# A nanobody against a diatom ACB domain

The surface covered by this nanobody was mostly helical, with lysines and an arginine set among leucines and aromatic rings, and short stretches of loop alongside. It belonged to an ACB domain-containing protein from Bacillariaceae.

Target sequence: MSDLKAKFEEAAEKARVVQGVSNDDKLKLYGLFKQATQGPIGDRARPSLFSPTERAKFDAWAAFDDIDKQTAMTEYVALVATL

Starting nanobody: QVQLQESGGGLVQAGGSLRLSCAASGSISDISSMDWDRQAPGKQRELVATIAIGGTIVYADSVKGRFTISRDNAKNTVYLQMNSLKPEDTAVYYCNALQLGPDDRDEKYWGQGTQVTVSS

Nothing was measured in a lab: the structures were predicted, and each effect was judged by computation. Residues are numbered sequentially along each chain, with no antibody scheme.

At the outset, the binder's CDR1 met target Q19, K26 and T53, while CDR2 covered target N23, L27, F50, P52 and T53. CDR3 stretched from target R16 across F33 to K57. Each variant was compared with the parent sequence, meaning the best design up to that point, and every change was made in the binder.

## S29→R and S33→L

Predicted binding was weaker with S29→R and S33→L in CDR1. Arginine simply took over serine's contact with target Q19. Leucine still touched target T53 but could not hydrogen-bond to it, and binder I53 lost its backbone bond there too, which may explain the cost.

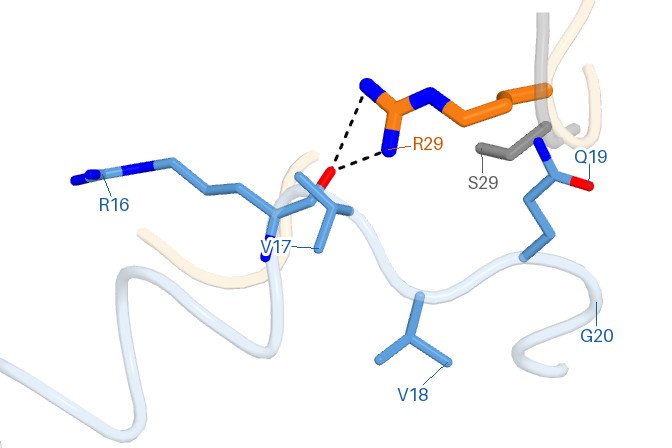
S29→R is shown near target Q19 and G20, with the old side chain gray, the new one orange and target residues blue. Only one of the repeated predictions is pictured each time, with dashes for its possible hydrogen bonds; a bond that most other predictions lack is treated as absent in the text.

## A52→M and P102→W

With A52→M in CDR2 and P102→W in CDR3, the modelled interface deteriorated sharply. Alanine had rested against target P52 and T53, and proline against target A15, R16 and L29. Both replacements were bulkier, so crowding was plausible, but the variant could not be placed reliably enough to tell.

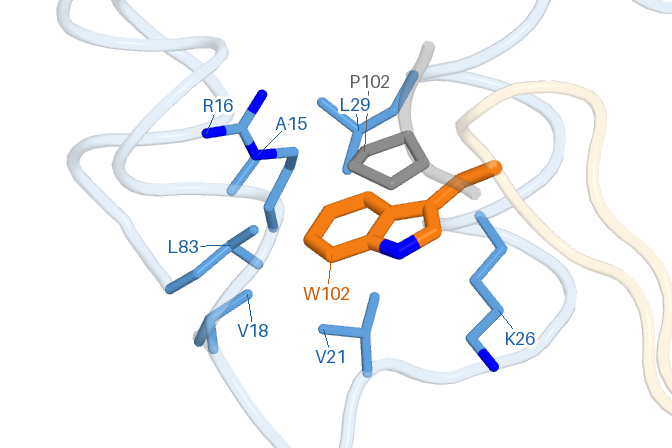
P102→W is shown among target A15, R16, V21 and L29.

## T56→I and L100→I

T56→I in CDR2 and L100→I in CDR3 made predicted affinity rise. Threonine had only grazed target P52, whereas isoleucine settled against the ring, a natural pairing of nonpolar surfaces. Binder I100 kept target L27 and K57 and exchanged K26 and Y30 for T53.

Elsewhere, binder S32 gained a hydrogen bond to target N23, and binder D30 traded its salt bridge with target K26 for a backbone hydrogen bond. Neither change could be credited alone, and both entered the parent sequence.

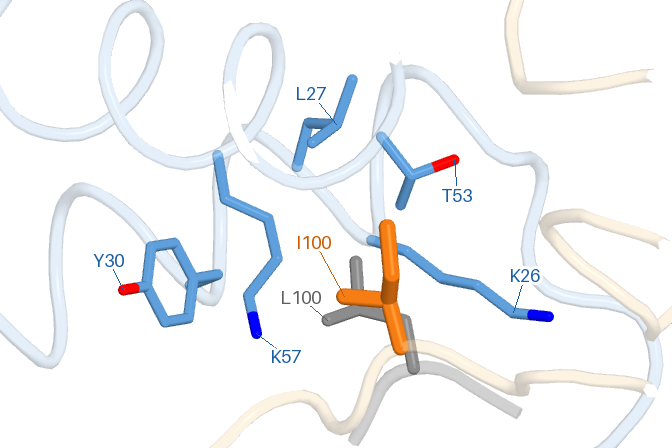
L100→I is shown with target K26, L27, Y30, T53 and K57.

## I53→Y, L98→F and G101→D

Combining I53→Y in CDR2 with L98→F and G101→D in CDR3 was predicted to be strongly deleterious. The aromatic rings retained their predecessors' contacts, and aspartate only brushed target Y30. Although binder D103 and D104 gained interactions, P102 lost target A15 and its backbone bond to target Y76. Replacing the flexible glycine may have reshaped the loop.

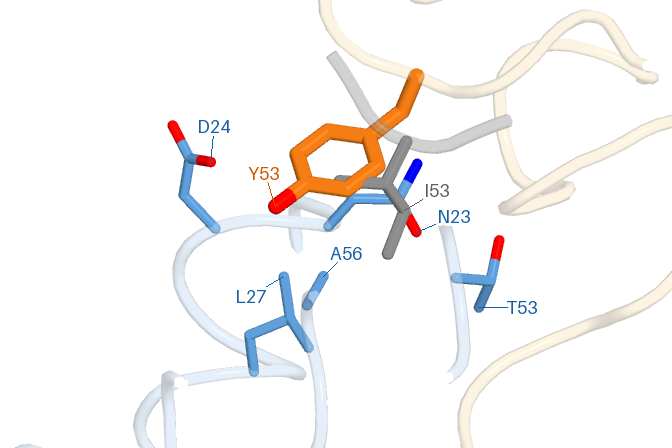
I53→Y is shown beside target N23, L27 and A56.

## D103→Q and D104→Q

Predicted affinity fell steeply when D103→Q and D104→Q neutralized the middle of CDR3. The aspartates had formed salt bridges with target R16 and K34, respectively. The glutamines still touched those residues, and Q103 bonded to the backbone of target A12, but the charge pairing was gone, as was binder P102's bond to target Y76. This basic patch appeared to prefer acidic partners.

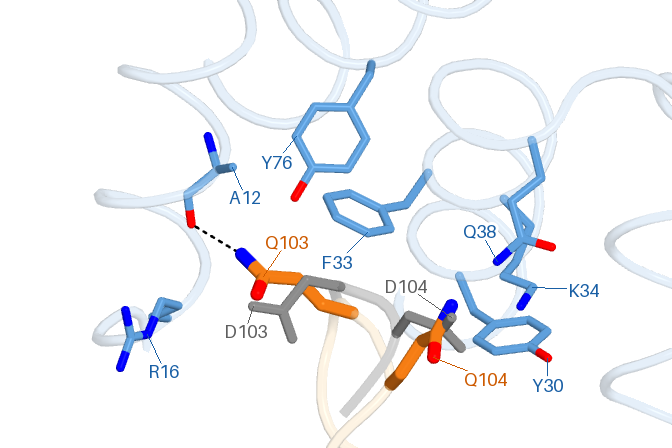
D103→Q and D104→Q are shown with target A12, R16, F33 and K34.

## I100→V and D106→N

The CDR3 changes I100→V and D106→N weakened predicted binding. The shorter valine kept target K57 but no longer reached L27 or T53. Asparagine removed a like-charge approach to target E54, yet reduced the salt bridge with target K57 to a hydrogen bond. The losses seemingly outweighed that relief.

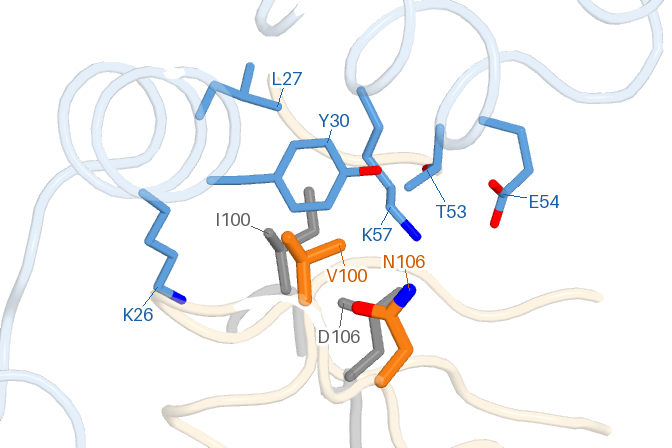
I100→V and D106→N are shown near target L27, T53, E54 and K57.

## I56→N, D104→Q and D106→E

A variant carrying I56→N, D104→Q and D106→E had much weaker predicted binding. The polar asparagine let go of target P52. Glutamine gave up the salt bridge to target K34 and lay instead among L29, Y30, F33 and Y76, while glutamate preserved the bridge to target K57. The new contacts apparently could not replace those lost.

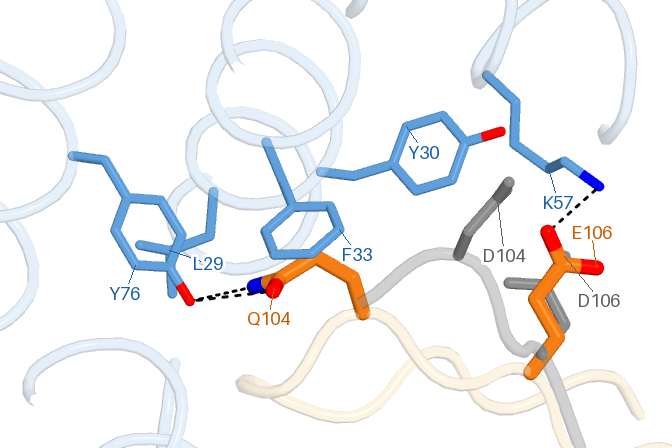
D104→Q and D106→E are shown near target F33, K57 and Y76, with the old binder laid onto the new pose.

## G54→Y and Q99→V

The modelled interface improved with G54→Y in CDR2 and Q99→V in CDR3. Where glycine had made no lasting contact, tyrosine lay across target N23, D24 and L27 and hydrogen-bonded to D24, suiting a partly polar, partly greasy patch. Binder I53 regained its backbone bond to target T53, and binder E107 formed a salt bridge with target R16.

Position 99 had no steady partner before or after, so tyrosine was the likelier contributor, though it was not tested alone. Both changes were carried forward.

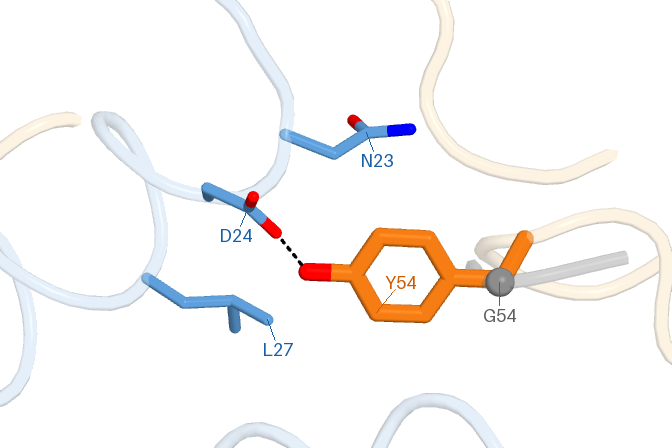
G54→Y is shown with target N23, D24 and L27.

## S29→D and D106→E

Together, S29→D and D106→E were predicted to be very harmful. Position 29 stayed at the fringe, but the salt bridge from 106 to target K57 vanished, along with binder E107's bridge to target R16. Glutamate had reached K57 in an earlier variant, so its extra length was probably not the whole explanation.

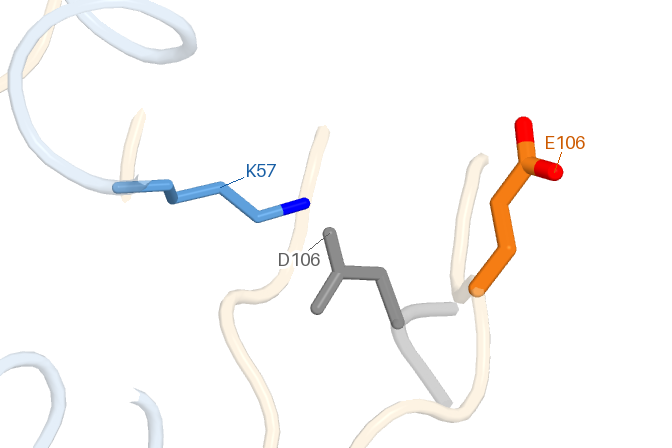
D106→E is shown beside target K57.

## I53→H and R105→W

Predicted affinity fell with I53→H in CDR2 and R105→W in CDR3. Tryptophan kept the backbone bond to target R16 and removed a repulsion between arginines. Histidine, however, retained only target N23, losing L27 and T53, and neighbouring binder Y54 lost its packing. The loosening of CDR2 probably dominated.

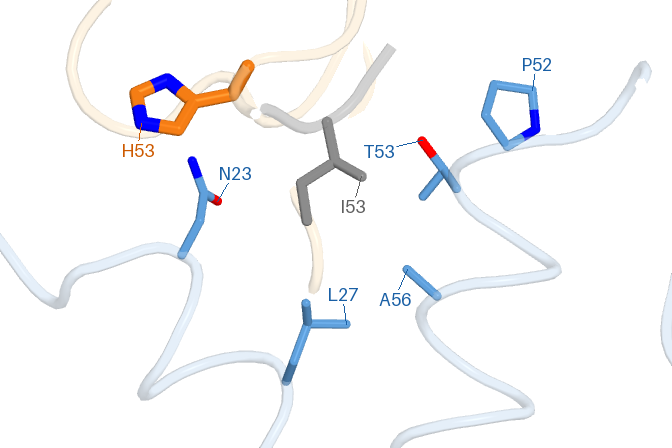
I53→H is shown near target N23, L27 and T53.

## S32→N and D103→W

S32→N in CDR1 and D103→W in CDR3 left predicted binding far weaker. Asparagine turned glancing contacts with target N23 and K26 into hydrogen bonds. Tryptophan still lay against target R16 and F33 but could not form a salt bridge, and binder P102 and E107 also lost interactions with R16. The damage seemed to centre on that arginine.

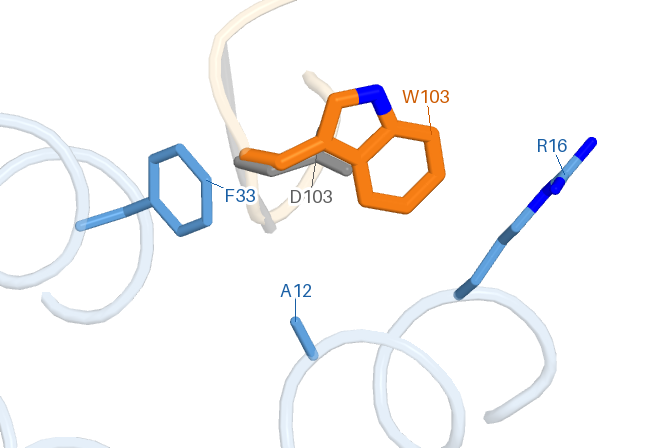
D103→W is shown with target A12, R16 and F33.

## S33→L and V58→Y

The modelled interface deteriorated greatly under S33→L and V58→Y. Position 33 remained marginal. In CDR2, valine had nestled against target F50 and P52, whereas tyrosine merely skimmed F50, and binder I53 came away from target T53. The ring may have been too large, although S33→L had also appeared in an earlier setback.

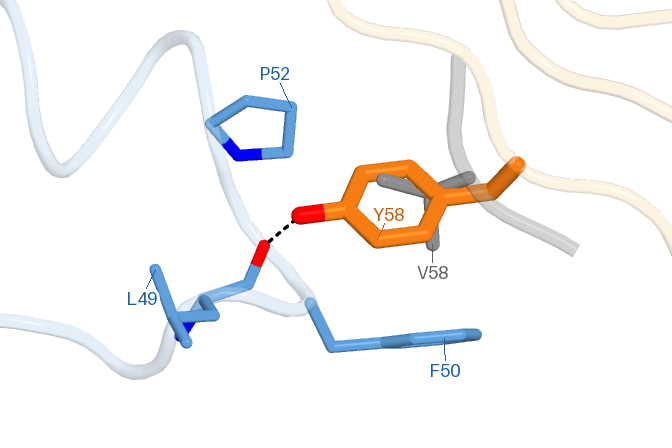
V58→Y is shown beside target L49, F50 and P52.

## P102→W, D104→W and E107→D

Changing CDR3 by P102→W, D104→W and E107→D brought a large fall in predicted affinity. This time W102 could be placed, keeping the backbone bond to target Y76 but losing L29. Binder W104 held target F33 without K34, and D107 lacked the bridge to target R16. The bigger rings thus reached less of the target, though the blame could not be divided.

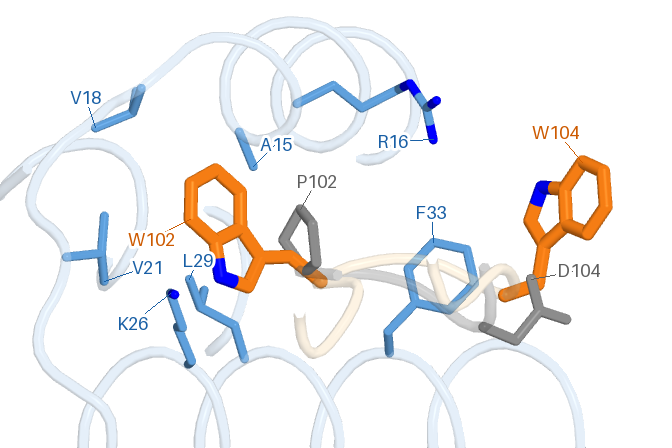
P102→W and D104→W are shown among target A15, R16, L29 and F33.

## G101→F, P102→Y and D106→N

G101→F, P102→Y and D106→N were predicted to be severely deleterious as a set. No trustworthy arrangement of the complex emerged, so contacts could not explain the result. Adjacent rings replacing glycine and proline might have distorted CDR3, and asparagine had no charge to offer target K57.

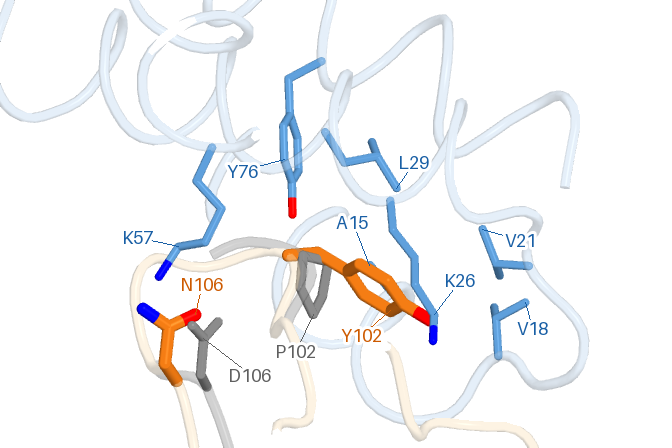
P102→Y and D106→N are shown with target A15, L29, K57 and Y76.

## S29→N, I56→T and D104→F

With S29→N, I56→T and D104→F, one change in each CDR, predicted binding was much weaker. In the parent sequence, S29 was peripheral, I56 covered target P52, and D104 touched target F33 and K34. The variant's position on the target was too uncertain to show what became of these contacts.

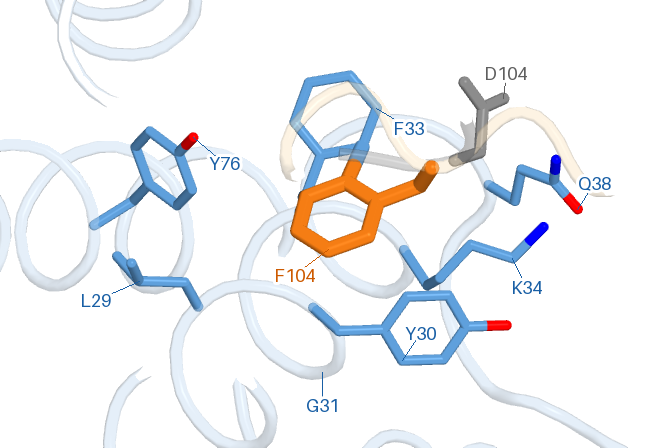
D104→F is shown near target Y30, F33 and K34.

## I56→D and D103→Y

Predicted affinity dropped heavily with I56→D and D103→Y. Aspartate, a poor match for a nonpolar ring, scarcely reached target P52. Tyrosine stayed against target R16 and F33, but offered a hydrogen bond in place of the salt bridge, and binder P102 and E107 lost their interactions with R16. Either change could have been costly.

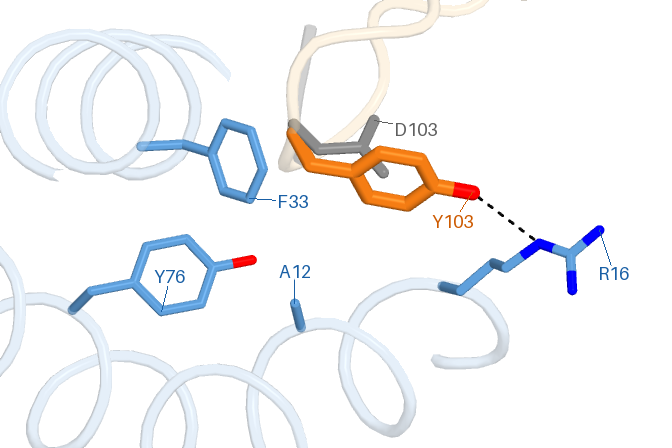
D103→Y is shown with target R16, F33 and Y76.

## S33→A, M34→E and E107→D

S33→A and M34→E in CDR1, with E107→D in CDR3, were predicted to be beneficial. Alanine grazed target T53 as serine had, position 34 remained without a steady partner, and aspartate here preserved the salt bridge to target R16. Binder Y54, L98 and I100 each shed some packing, so the contacts did not explain the gain. All three changes joined the parent sequence.

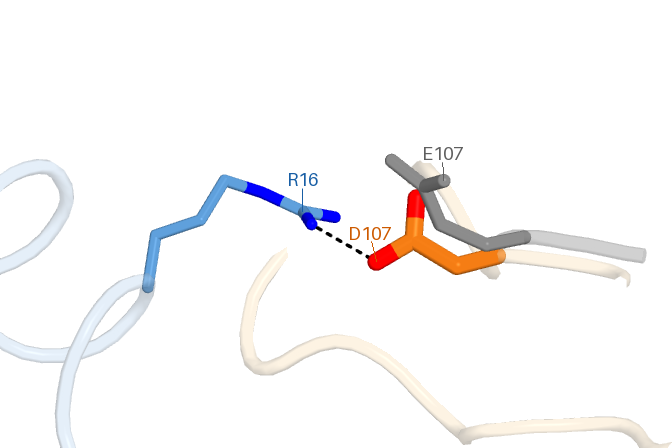
E107→D is shown beside target R16.

## S27→G and P102→F

S27→G in CDR1 and P102→F in CDR3 made the modelled interface deteriorate badly. Glycine gave up only a faint contact with target Q19. Phenylalanine kept target A15, L29 and Y76, but met V21 and K26 instead of R16. Binder R105 and D107 also lost their bonds to that arginine, suggesting a disturbance further along the loop.

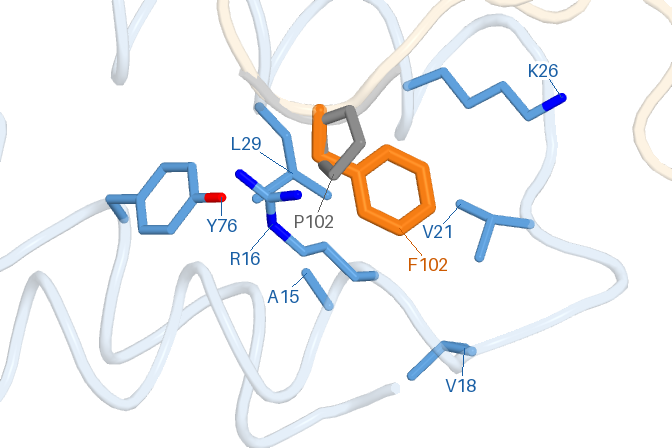
P102→F is shown among target A15, R16, V21, K26 and L29.

## P102→L and D103→S

The pair P102→L and D103→S was predicted to be harmful. Leucine made the same contacts as phenylalanine had, and serine kept target F33 while losing R16. Binder R105 and D107 again lost their bonds to target R16, whose release was the likely cost.

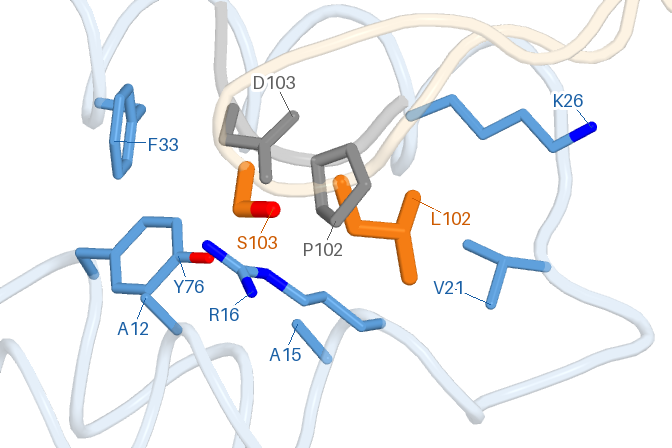
P102→L and D103→S are shown near target R16, V21, K26 and F33.

## S33→A, M34→E, G54→Y, T56→I, Q99→V, L100→I and E107→D together

The best design carried these seven changes. Its predicted binding was far stronger than that of the starting nanobody, and its interface was modelled with confidence.

Final nanobody: QVQLQESGGGLVQAGGSLRLSCAASGSISDISAEDWDRQAPGKQRELVATIAIYGIIVYADSVKGRFTISRDNAKNTVYLQMNSLKPEDTAVYYCNALVIGPDDRDDKYWGQGTQVTVSS

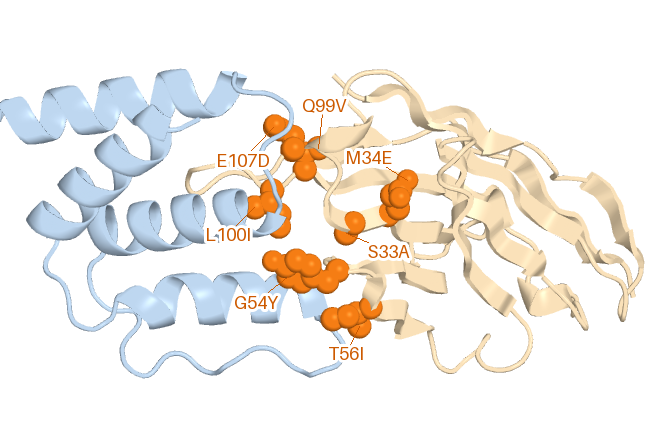
The whole final complex is shown with the target pale blue, the binder pale orange and the side chains that differ from the start as orange spheres.

Because changes always came in groups, the preference at any single position remained an inference. In CDR3, the predictions favored a compact, acidic loop around target R16. Binder P102 fitted against target A15, R16 and L29, with its backbone bonded to Y76. Binder D103 and D107 paired with target R16, which the backbone of binder R105 also held. Binder D104 rested on target F33, binder D106 paired with target K57, and binder I100 supplied nonpolar contact with target K26 and T53.

In CDR2, the predictions favored modestly sized nonpolar side chains: A52, I56 and V58 around target P52, and I53 against target N23, L27 and T53. There was room for a ring at binder position 54, where tyrosine could both cover target L27 and hydrogen-bond to target D24.

They disfavored variants that enlarged binder G101 or P102, removed the charge at 103, 104 or 106, made 56 polar, or put rings at 53 or 58. On the whole, the models preferred acids facing this target's basic residues, aliphatic side chains around its P52, and a CDR3 that kept hold of its R16.